Minibinder substitutions against a Hyphomicrobiales universal stress protein

A lysine stood out among the mostly nonpolar side chains of the binding site, on a helix beside an exposed strand. The target was a universal stress protein from Hyphomicrobiales, and the binder was a 75-residue minibinder. However plausible, the structures and binding effects described here were computed, not measured.

Target sequence: MFKTILVPVDLSEVEVARPAIEKATALAGVSGGTVALVYVRSILPVTFMEYVPPSFDEEQQGDAEKRLAELAATLHVPGGAVTTAVRMGAVYNEVLAEAKKIGADLIVVGSHRPGMATYLLGSNASTIVRHAESSVLVVREPAKK

Starting binder: SELEKNVEAIIKVLEENGDEDAYYEALFFAIPKKDKKTLKAVKRMGEKYKDIIKVKVIEEEDDYIIEIEFKKKNN

Here is the predicted structure of the unmutated complex.
């Protein structure tokens, strides 16, 4: 049974991740496992950094942490836990790094359109699966009601 | 086996989370080519659940990449 399930979440498009979060929560509930949410912040271009206050990065990090924690608080894993992490960098690299750090045995990725899962997987499923050292479950957004 | 339990758990979760059309969901994992026992179990599972899943085997240099594709409802 899956014990540690990582779910990448884009906080600007939480509804895209919601089907993945729901399925990860249900799967973790079977084993009393952990659902770990990760949000990866974008790196600002060097030239843009000259136009922002020195505290901008800290403020963006704190805001993201608060918003991700609020999302996590809405989840309940029977017999298990929900954790959060906010990283910064290239989404592909940071998701893989977080999966390795926590010993994830499953990564659940959501997509509301073809190609979104490919972006997170780095264009080649074999490359992602080998680097992640875990299984990858791709969840598509449900059809319109 | 552990693999079968994991796939069956995914099937159950998909069924319990409503009547949504989630047939494009797929599970990916790697098997070393020397692990013929696991490859055989995956193919057997594809037959056992042929109305629900489709198993694809993608050959790489040292590994097989297994894709388990979950079929849509209301074919």
């Amino acid at each position: 049974m899956f014990k540690t399930i990582l779910v990448p979440v884009d906080l600007s498009e939480v509804e895209v991740a919601r089907p993945a979060i729901e399925k990860a929560t249900a799967l973790a509930g079977v084993s009393g496992g952990t659902v770990a949410l990760v949000y990866v912040r974008s790196i600002l271009p060097v030239t843009f950094m000259e136009y922002v206050p020195p505290s901008f990065d800290e403020e963006q990090q704190g805001d993201a942490e608060k918003r991700l924690a609020e999302l996590a608080a809405t989840l309940h894993v029977p017999g298990g836990a929900v954790t959060t992490a906010v990283r910064m960098g290239a989404v592909y690299n940071e998701v893989l790094a977080e999966a390795k750090k926590i010993g994830a045995d499953l990564i659940v990725v959501g997509s509301h359109r073809p190609g979104m899962a490919t972006y997170l997987l780095g264009s080649n499923a074999s490359t992602i699966v080998r680097h992640a050292e875990s299984s990858v479950l791709v969840v598509r957004e449900p059809a319109k009601k | 086996s552990e693999l079968e339990k994991n796939v069956e758990a995914i099937i159950k979760v998909l069924e319990e989370n409503g009547d949504e059309d989630a047939y494009y969901e797929a599970l990916f994992f790697a098997i070393p080519k020397k692990d013929k026992k696991t490859l055989k179990a995956v193919k057997r599972m594809g037959e056992k659940y042929k109305d629900i899943i489709k198993v694809k085997v993608i050959e790489e240099e040292d590994d097989y990449i297994i894709e388990i594709e979950f079929k849509k409802k209301n074919n």

The binder's first strand paired with the target backbone at Val136 and Val138, while its first helix lay across target Met1, Phe2, Lys23, Ala26 and Leu27. Each variant was compared with its parent, the best design up to that point.

1. Here p.Phe70Ile lowered predicted binding. Binder Phe70, on the third strand, had only grazed target Leu137, and isoleucine made no lasting target contact. So small a change hardly explained the loss; the ring may have supported the binder's own core.

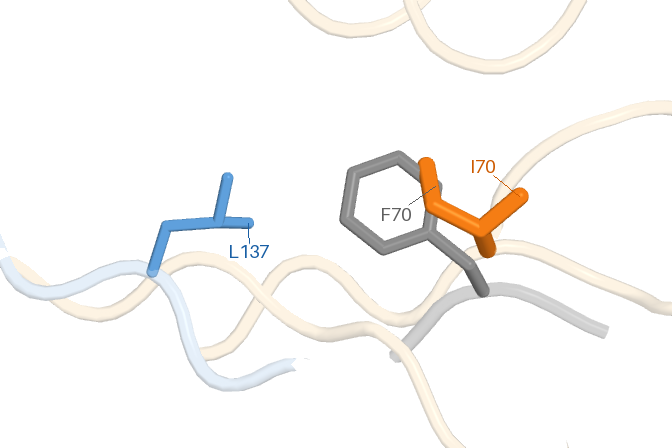
The p.Phe70Ile site beside target Leu137, with the old side chain gray, the new one orange and target residues blue. Only one of the repeated predictions is pictured each time, with dashes for its possible hydrogen bonds; the text follows the consensus of the predictions, so the two can differ.

2. Carrying p.Leu27Ile, the binder was predicted to bind more weakly than the parent. Binder Leu27, on the first strand, rested against target Leu137. Isoleucine kept that contact and added target Ser135, so the fault perhaps lay in how a side chain branched near the backbone fitted there.

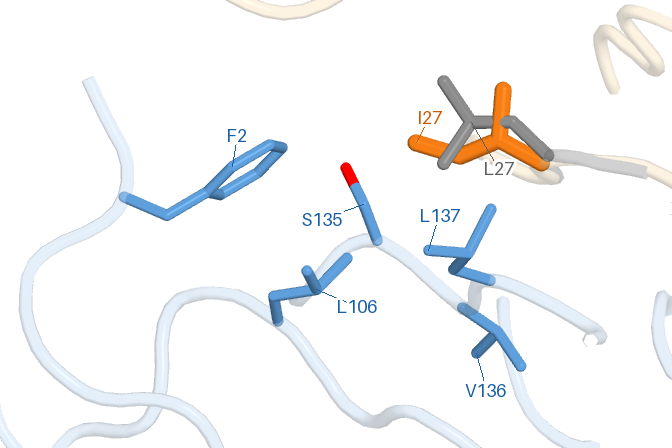
The p.Leu27Ile site with target Ser135, Val136 and Leu137.

3. The computed affinity of the p.Leu27Thr variant, set against the parent, came out far behind. Leucine had met target Leu137, but with threonine the binder could not be placed reliably. Threonine branches like isoleucine and is also smaller and polar, which probably suited this nonpolar spot even less.

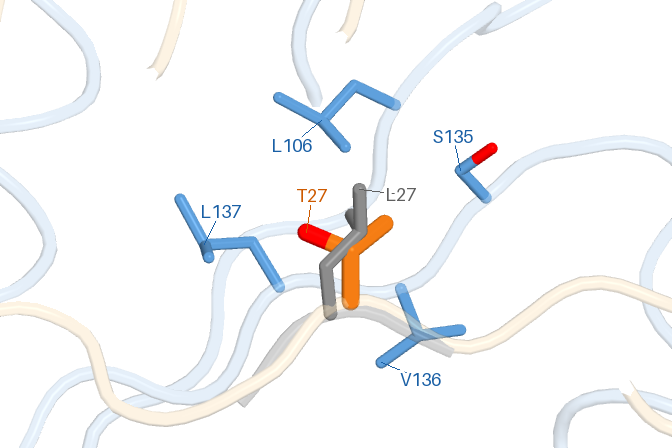
The p.Leu27Thr site with target Leu106, Ser135 and Leu137.

4. Here p.Phe70Asn reduced modelled binding. Like isoleucine, asparagine lost the faint contact with target Leu137. That both a nonpolar and a polar replacement fell short suggested that the ring's bulk or shape mattered.

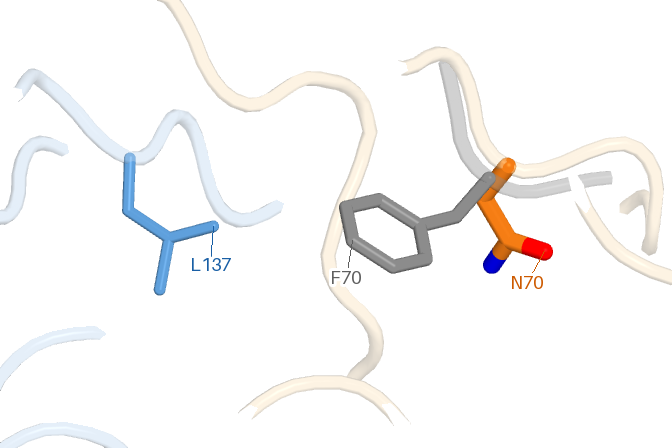
The p.Phe70Asn site beside target Leu137.

5. With p.Phe28Met, the binder was expected to bind no differently from the parent. This first-strand position kept its backbone hydrogen bond to target Val136 and its contact with Val129, but no longer reached Val138. A flexible nonpolar chain apparently sufficed, though the parent kept phenylalanine.

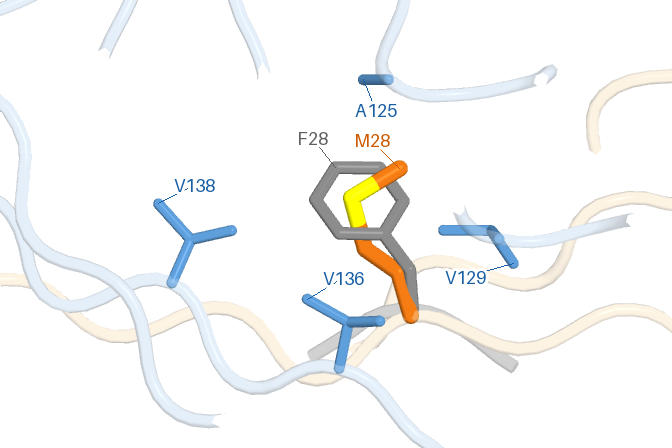
The p.Phe28Met site with target Val129, Val136 and Val138.

6. The predicted affinity of the p.Ile10Ser variant fell behind the parent's. Binder Ile10, on the first helix, nestled against target Phe2 and Leu27, whereas serine only brushed the latter. A new contact between binder Asn6 and target Met1 apparently could not replace the lost hydrophobic packing.

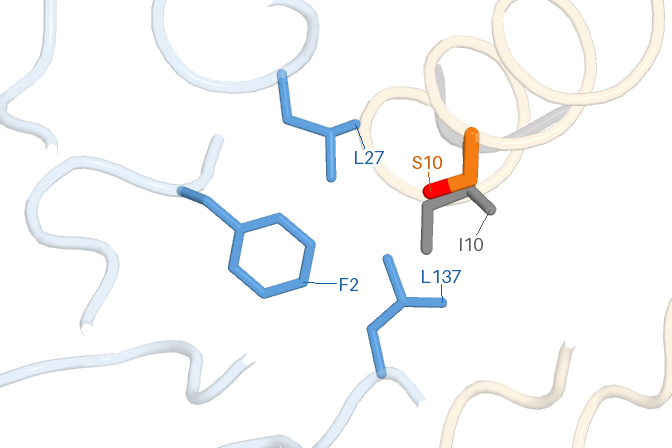
The p.Ile10Ser site with target Phe2, Leu27 and Leu137.

7. Here p.Asn17Asp kept predicted binding steady. Binder Asn17, on the first helix, had scarcely reached target Lys23 and Ala26, and aspartate formed a salt bridge with that lysine. Water competes for surface charges, which may explain why the pairing brought no gain.

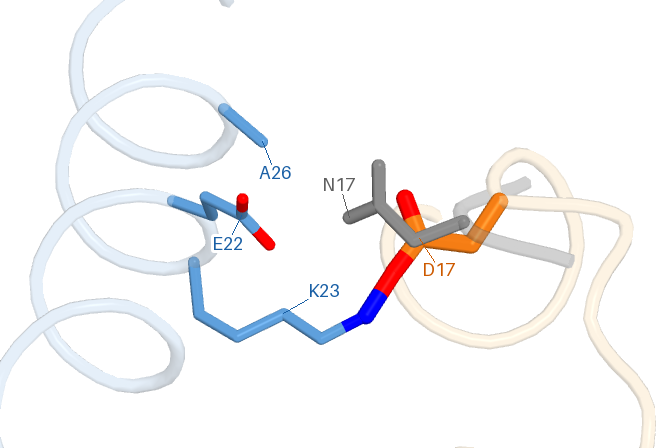
The p.Asn17Asp site with target Glu22, Lys23 and Ala26.

8. Carrying p.Ile10Glu, the design was modelled as a far weaker binder than the parent. Glutamate left target Phe2 and Leu27 to lie against Lys23 in a salt bridge. A charge pair seemed a poor exchange for covering that nonpolar patch.

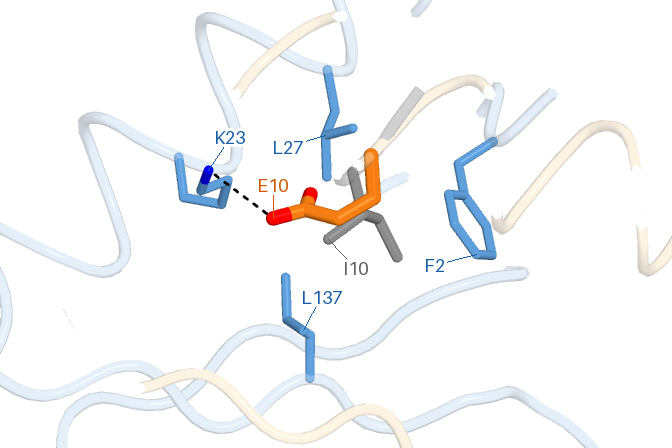
The p.Ile10Glu site with target Phe2, Lys23 and Leu27.

9. The computed affinity of the p.Glu25Ala variant came out ahead of the parent's. Binder Glu25, on the first strand, had touched target Lys23, Val138 and Val139 and formed a salt bridge with the lysine. Alanine merely skimmed target Leu137, Val138 and Val139. Holding a carboxylate in these largely nonpolar surroundings may have cost more than the bridge returned. This variant became the parent.

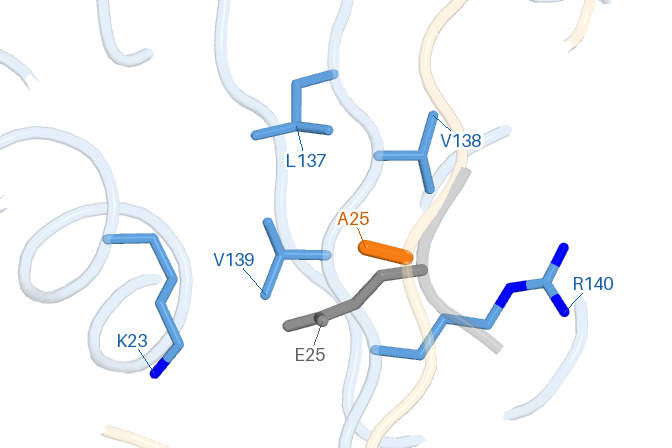
The p.Glu25Ala site with target Lys23, Leu137, Val138 and Val139.

10. Here p.Ala30Lys raised predicted binding. Binder Ala30, further along the first strand, had hardly met target Val129. Lysine lay along target Arg130 and hydrogen-bonded to its backbone, so its reach and donor group plausibly outweighed the like charges. The substitution joined p.Glu25Ala in the parent.

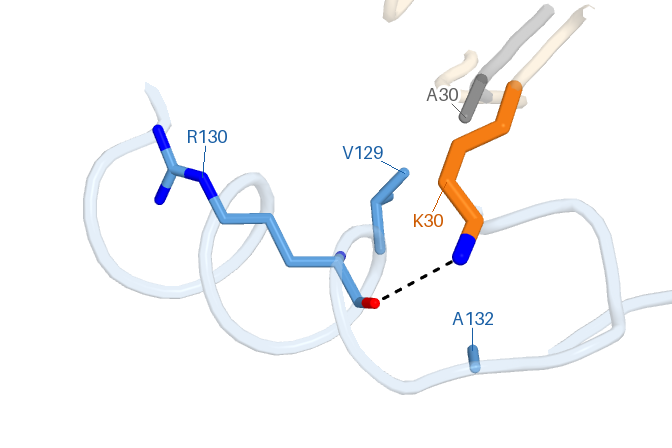
The p.Ala30Lys site with target Val129, Arg130 and Ala132.

11. Carrying p.Asn17Ile, the binder was predicted to match the parent. Binder Asn17 by then rested on target Lys23, and isoleucine touched Glu22 as well. Elsewhere, binder Lys30 lost its packing against target Arg130. These changes either offset each other or mattered little.

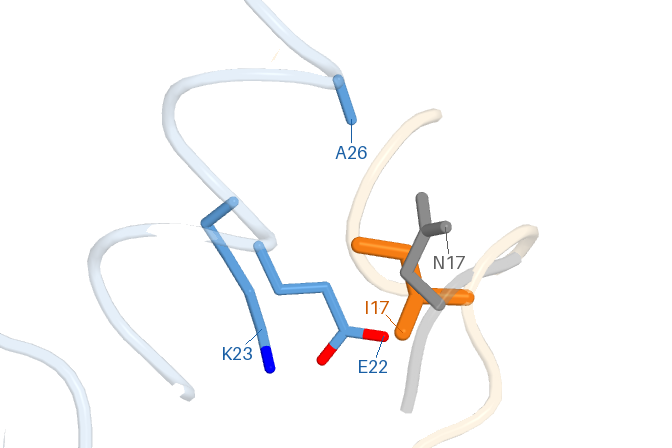
The p.Asn17Ile site with target Glu22, Lys23 and Ala26.

12. The modelled affinity of the p.Glu2Leu variant, set against the parent, came out even. Binder Glu2, at the start of the first helix, had hydrogen-bonded to the backbone of target Met1, which leucine only grazed. A bond between two probably mobile chain ends seemed worth little.

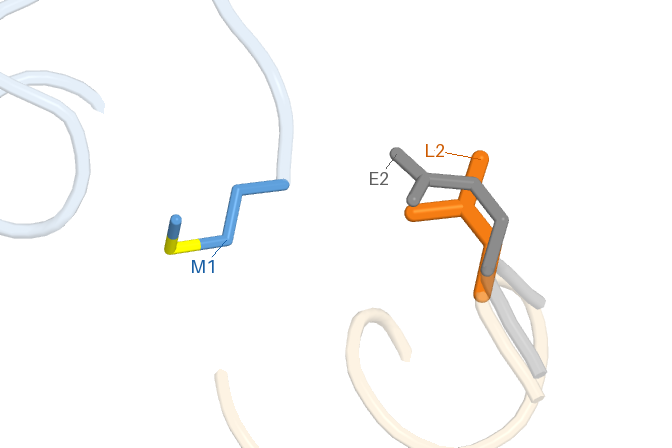
The p.Glu2Leu site beside target Met1.

13. Here p.Phe28Tyr left computed binding about the same. Tyrosine preserved the backbone bond to target Val136 and the packing against Val129 and Val138, and also reached Leu121. Together with the methionine variant, this suggested some latitude among large, mostly nonpolar side chains.

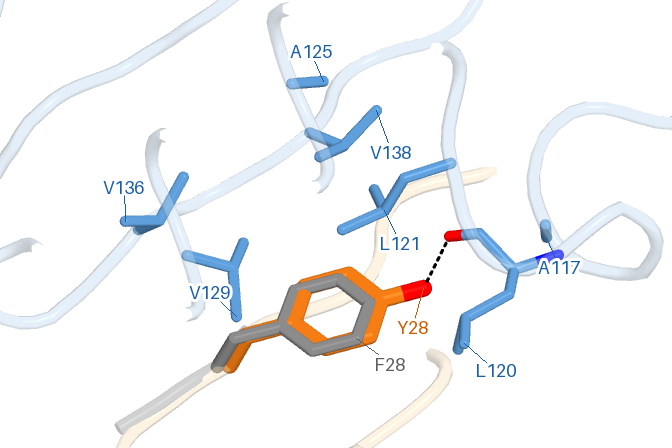
The p.Phe28Tyr site with target Leu121, Val129, Val136 and Val138.

14. With p.Tyr24Asp, the binder was expected to bind about as well as the parent. Both residues, on the first strand, lay against target Arg140 and paired with its backbone. Aspartate added a salt bridge to that arginine and a hydrogen bond to target Tyr119, gains perhaps cancelled by the cost of stripping water from its charge.

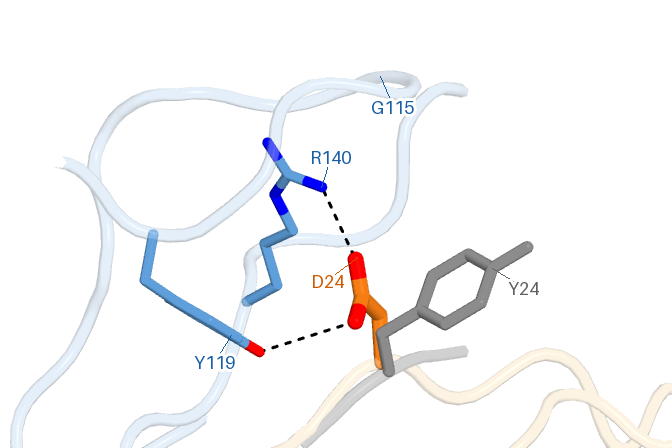
The p.Tyr24Asp site with target Tyr119 and Arg140.

15. The predicted affinity of the p.Ala25Leu variant was level with the parent's. Leucine pressed on target Lys23 and Val139, where alanine had made little contact, and binder Tyr23 gained target Pro19. However, binder Ile10 lost target Leu137, and binder Val13 and Leu14 lost target Lys23. Bulk on the strand apparently came at the helix's expense. The tie also suggested that alanine's earlier gain came from removing charge rather than size.

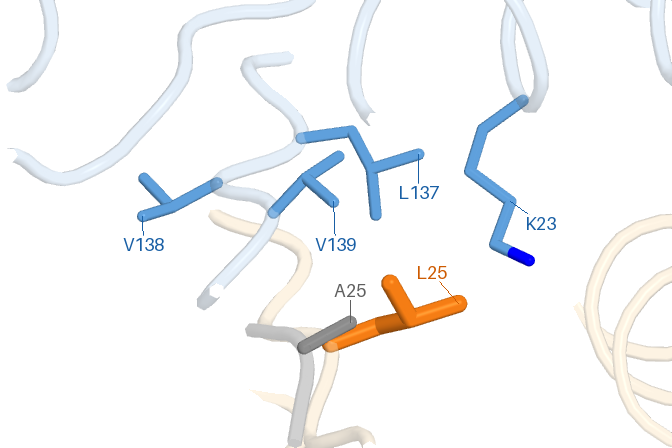
The p.Ala25Leu site with target Lys23, Leu137 and Val139.

16. Here p.Asn17Glu held modelled binding steady. Glutamate kept the contact with target Lys23 and added a salt bridge, but sat near the like charge of target Glu22. Since aspartate and isoleucine had also changed little, this position probably contributed little.

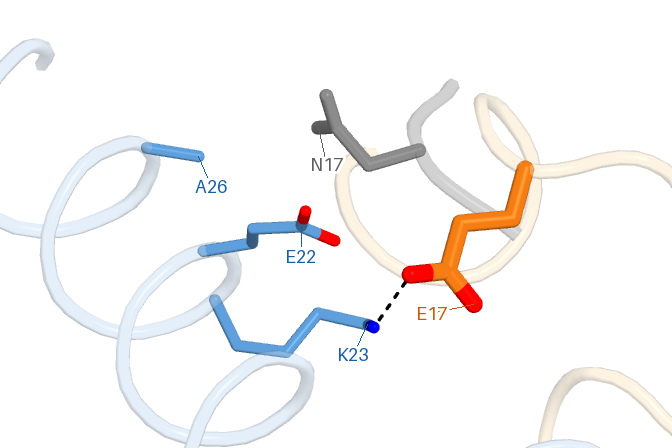
The p.Asn17Glu site with target Glu22, Lys23 and Ala26.

17. Carrying p.Tyr23Gln, the binder was predicted to be no different from the parent. Either side chain at this first-strand position only brushed target Arg140. Binder Lys30 again lost its packing on target Arg130 without penalty, hinting that this packing was not the main source of its benefit.

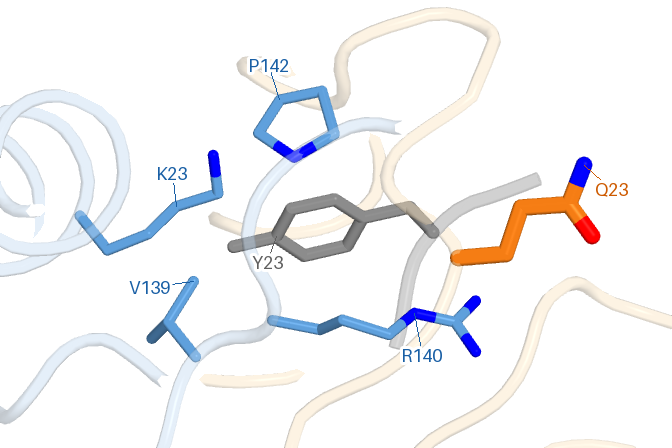
The p.Tyr23Gln site with target Val139, Arg140 and Pro142.

The best design overall was p.Glu25Ala/p.Ala30Lys, predicted to bind better than the start through a confidently modelled interface. In it, binder Glu60 also formed a salt bridge with target Arg130, and binder Ile65 touched target Val129; neither position was varied.

Final binder: SELEKNVEAIIKVLEENGDEDAYYAALFFKIPKKDKKTLKAVKRMGEKYKDIIKVKVIEEEDDYIIEIEFKKKNN

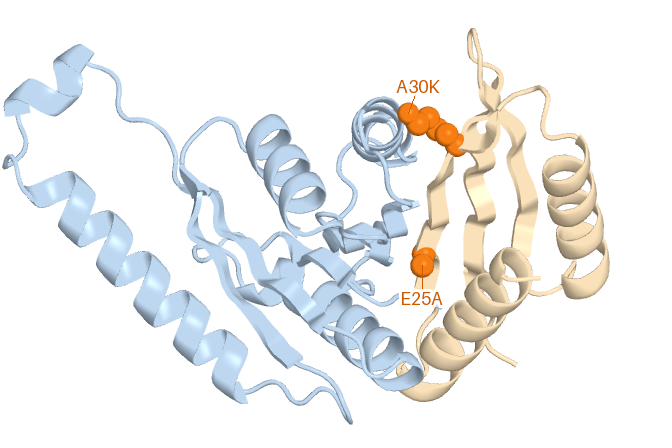
The whole final complex, with the target pale blue, the binder pale orange and the p.Glu25Ala/p.Ala30Lys side chains as orange spheres.

The predictions favored a binder strand paired with the target backbone at Val136, Val138 and Arg140, backed by well-fitted nonpolar side chains. These were binder Ile10 over target Phe2 and Leu27, binder Leu27 against target Leu137, and binder Phe70 nearby. They also favored an uncharged residue such as alanine or leucine at binder position 25, and a lysine at 30 reaching the backbone of target Arg130. Binder position 28 accepted phenylalanine, methionine or tyrosine, while 2, 17, 23 and 24 tolerated what was tried. The predictions disfavored polar residues at binder position 10, branching near the backbone at 27 and smaller side chains at 70. No substitution that placed a salt bridge on target Lys23 or Arg140 improved predicted binding.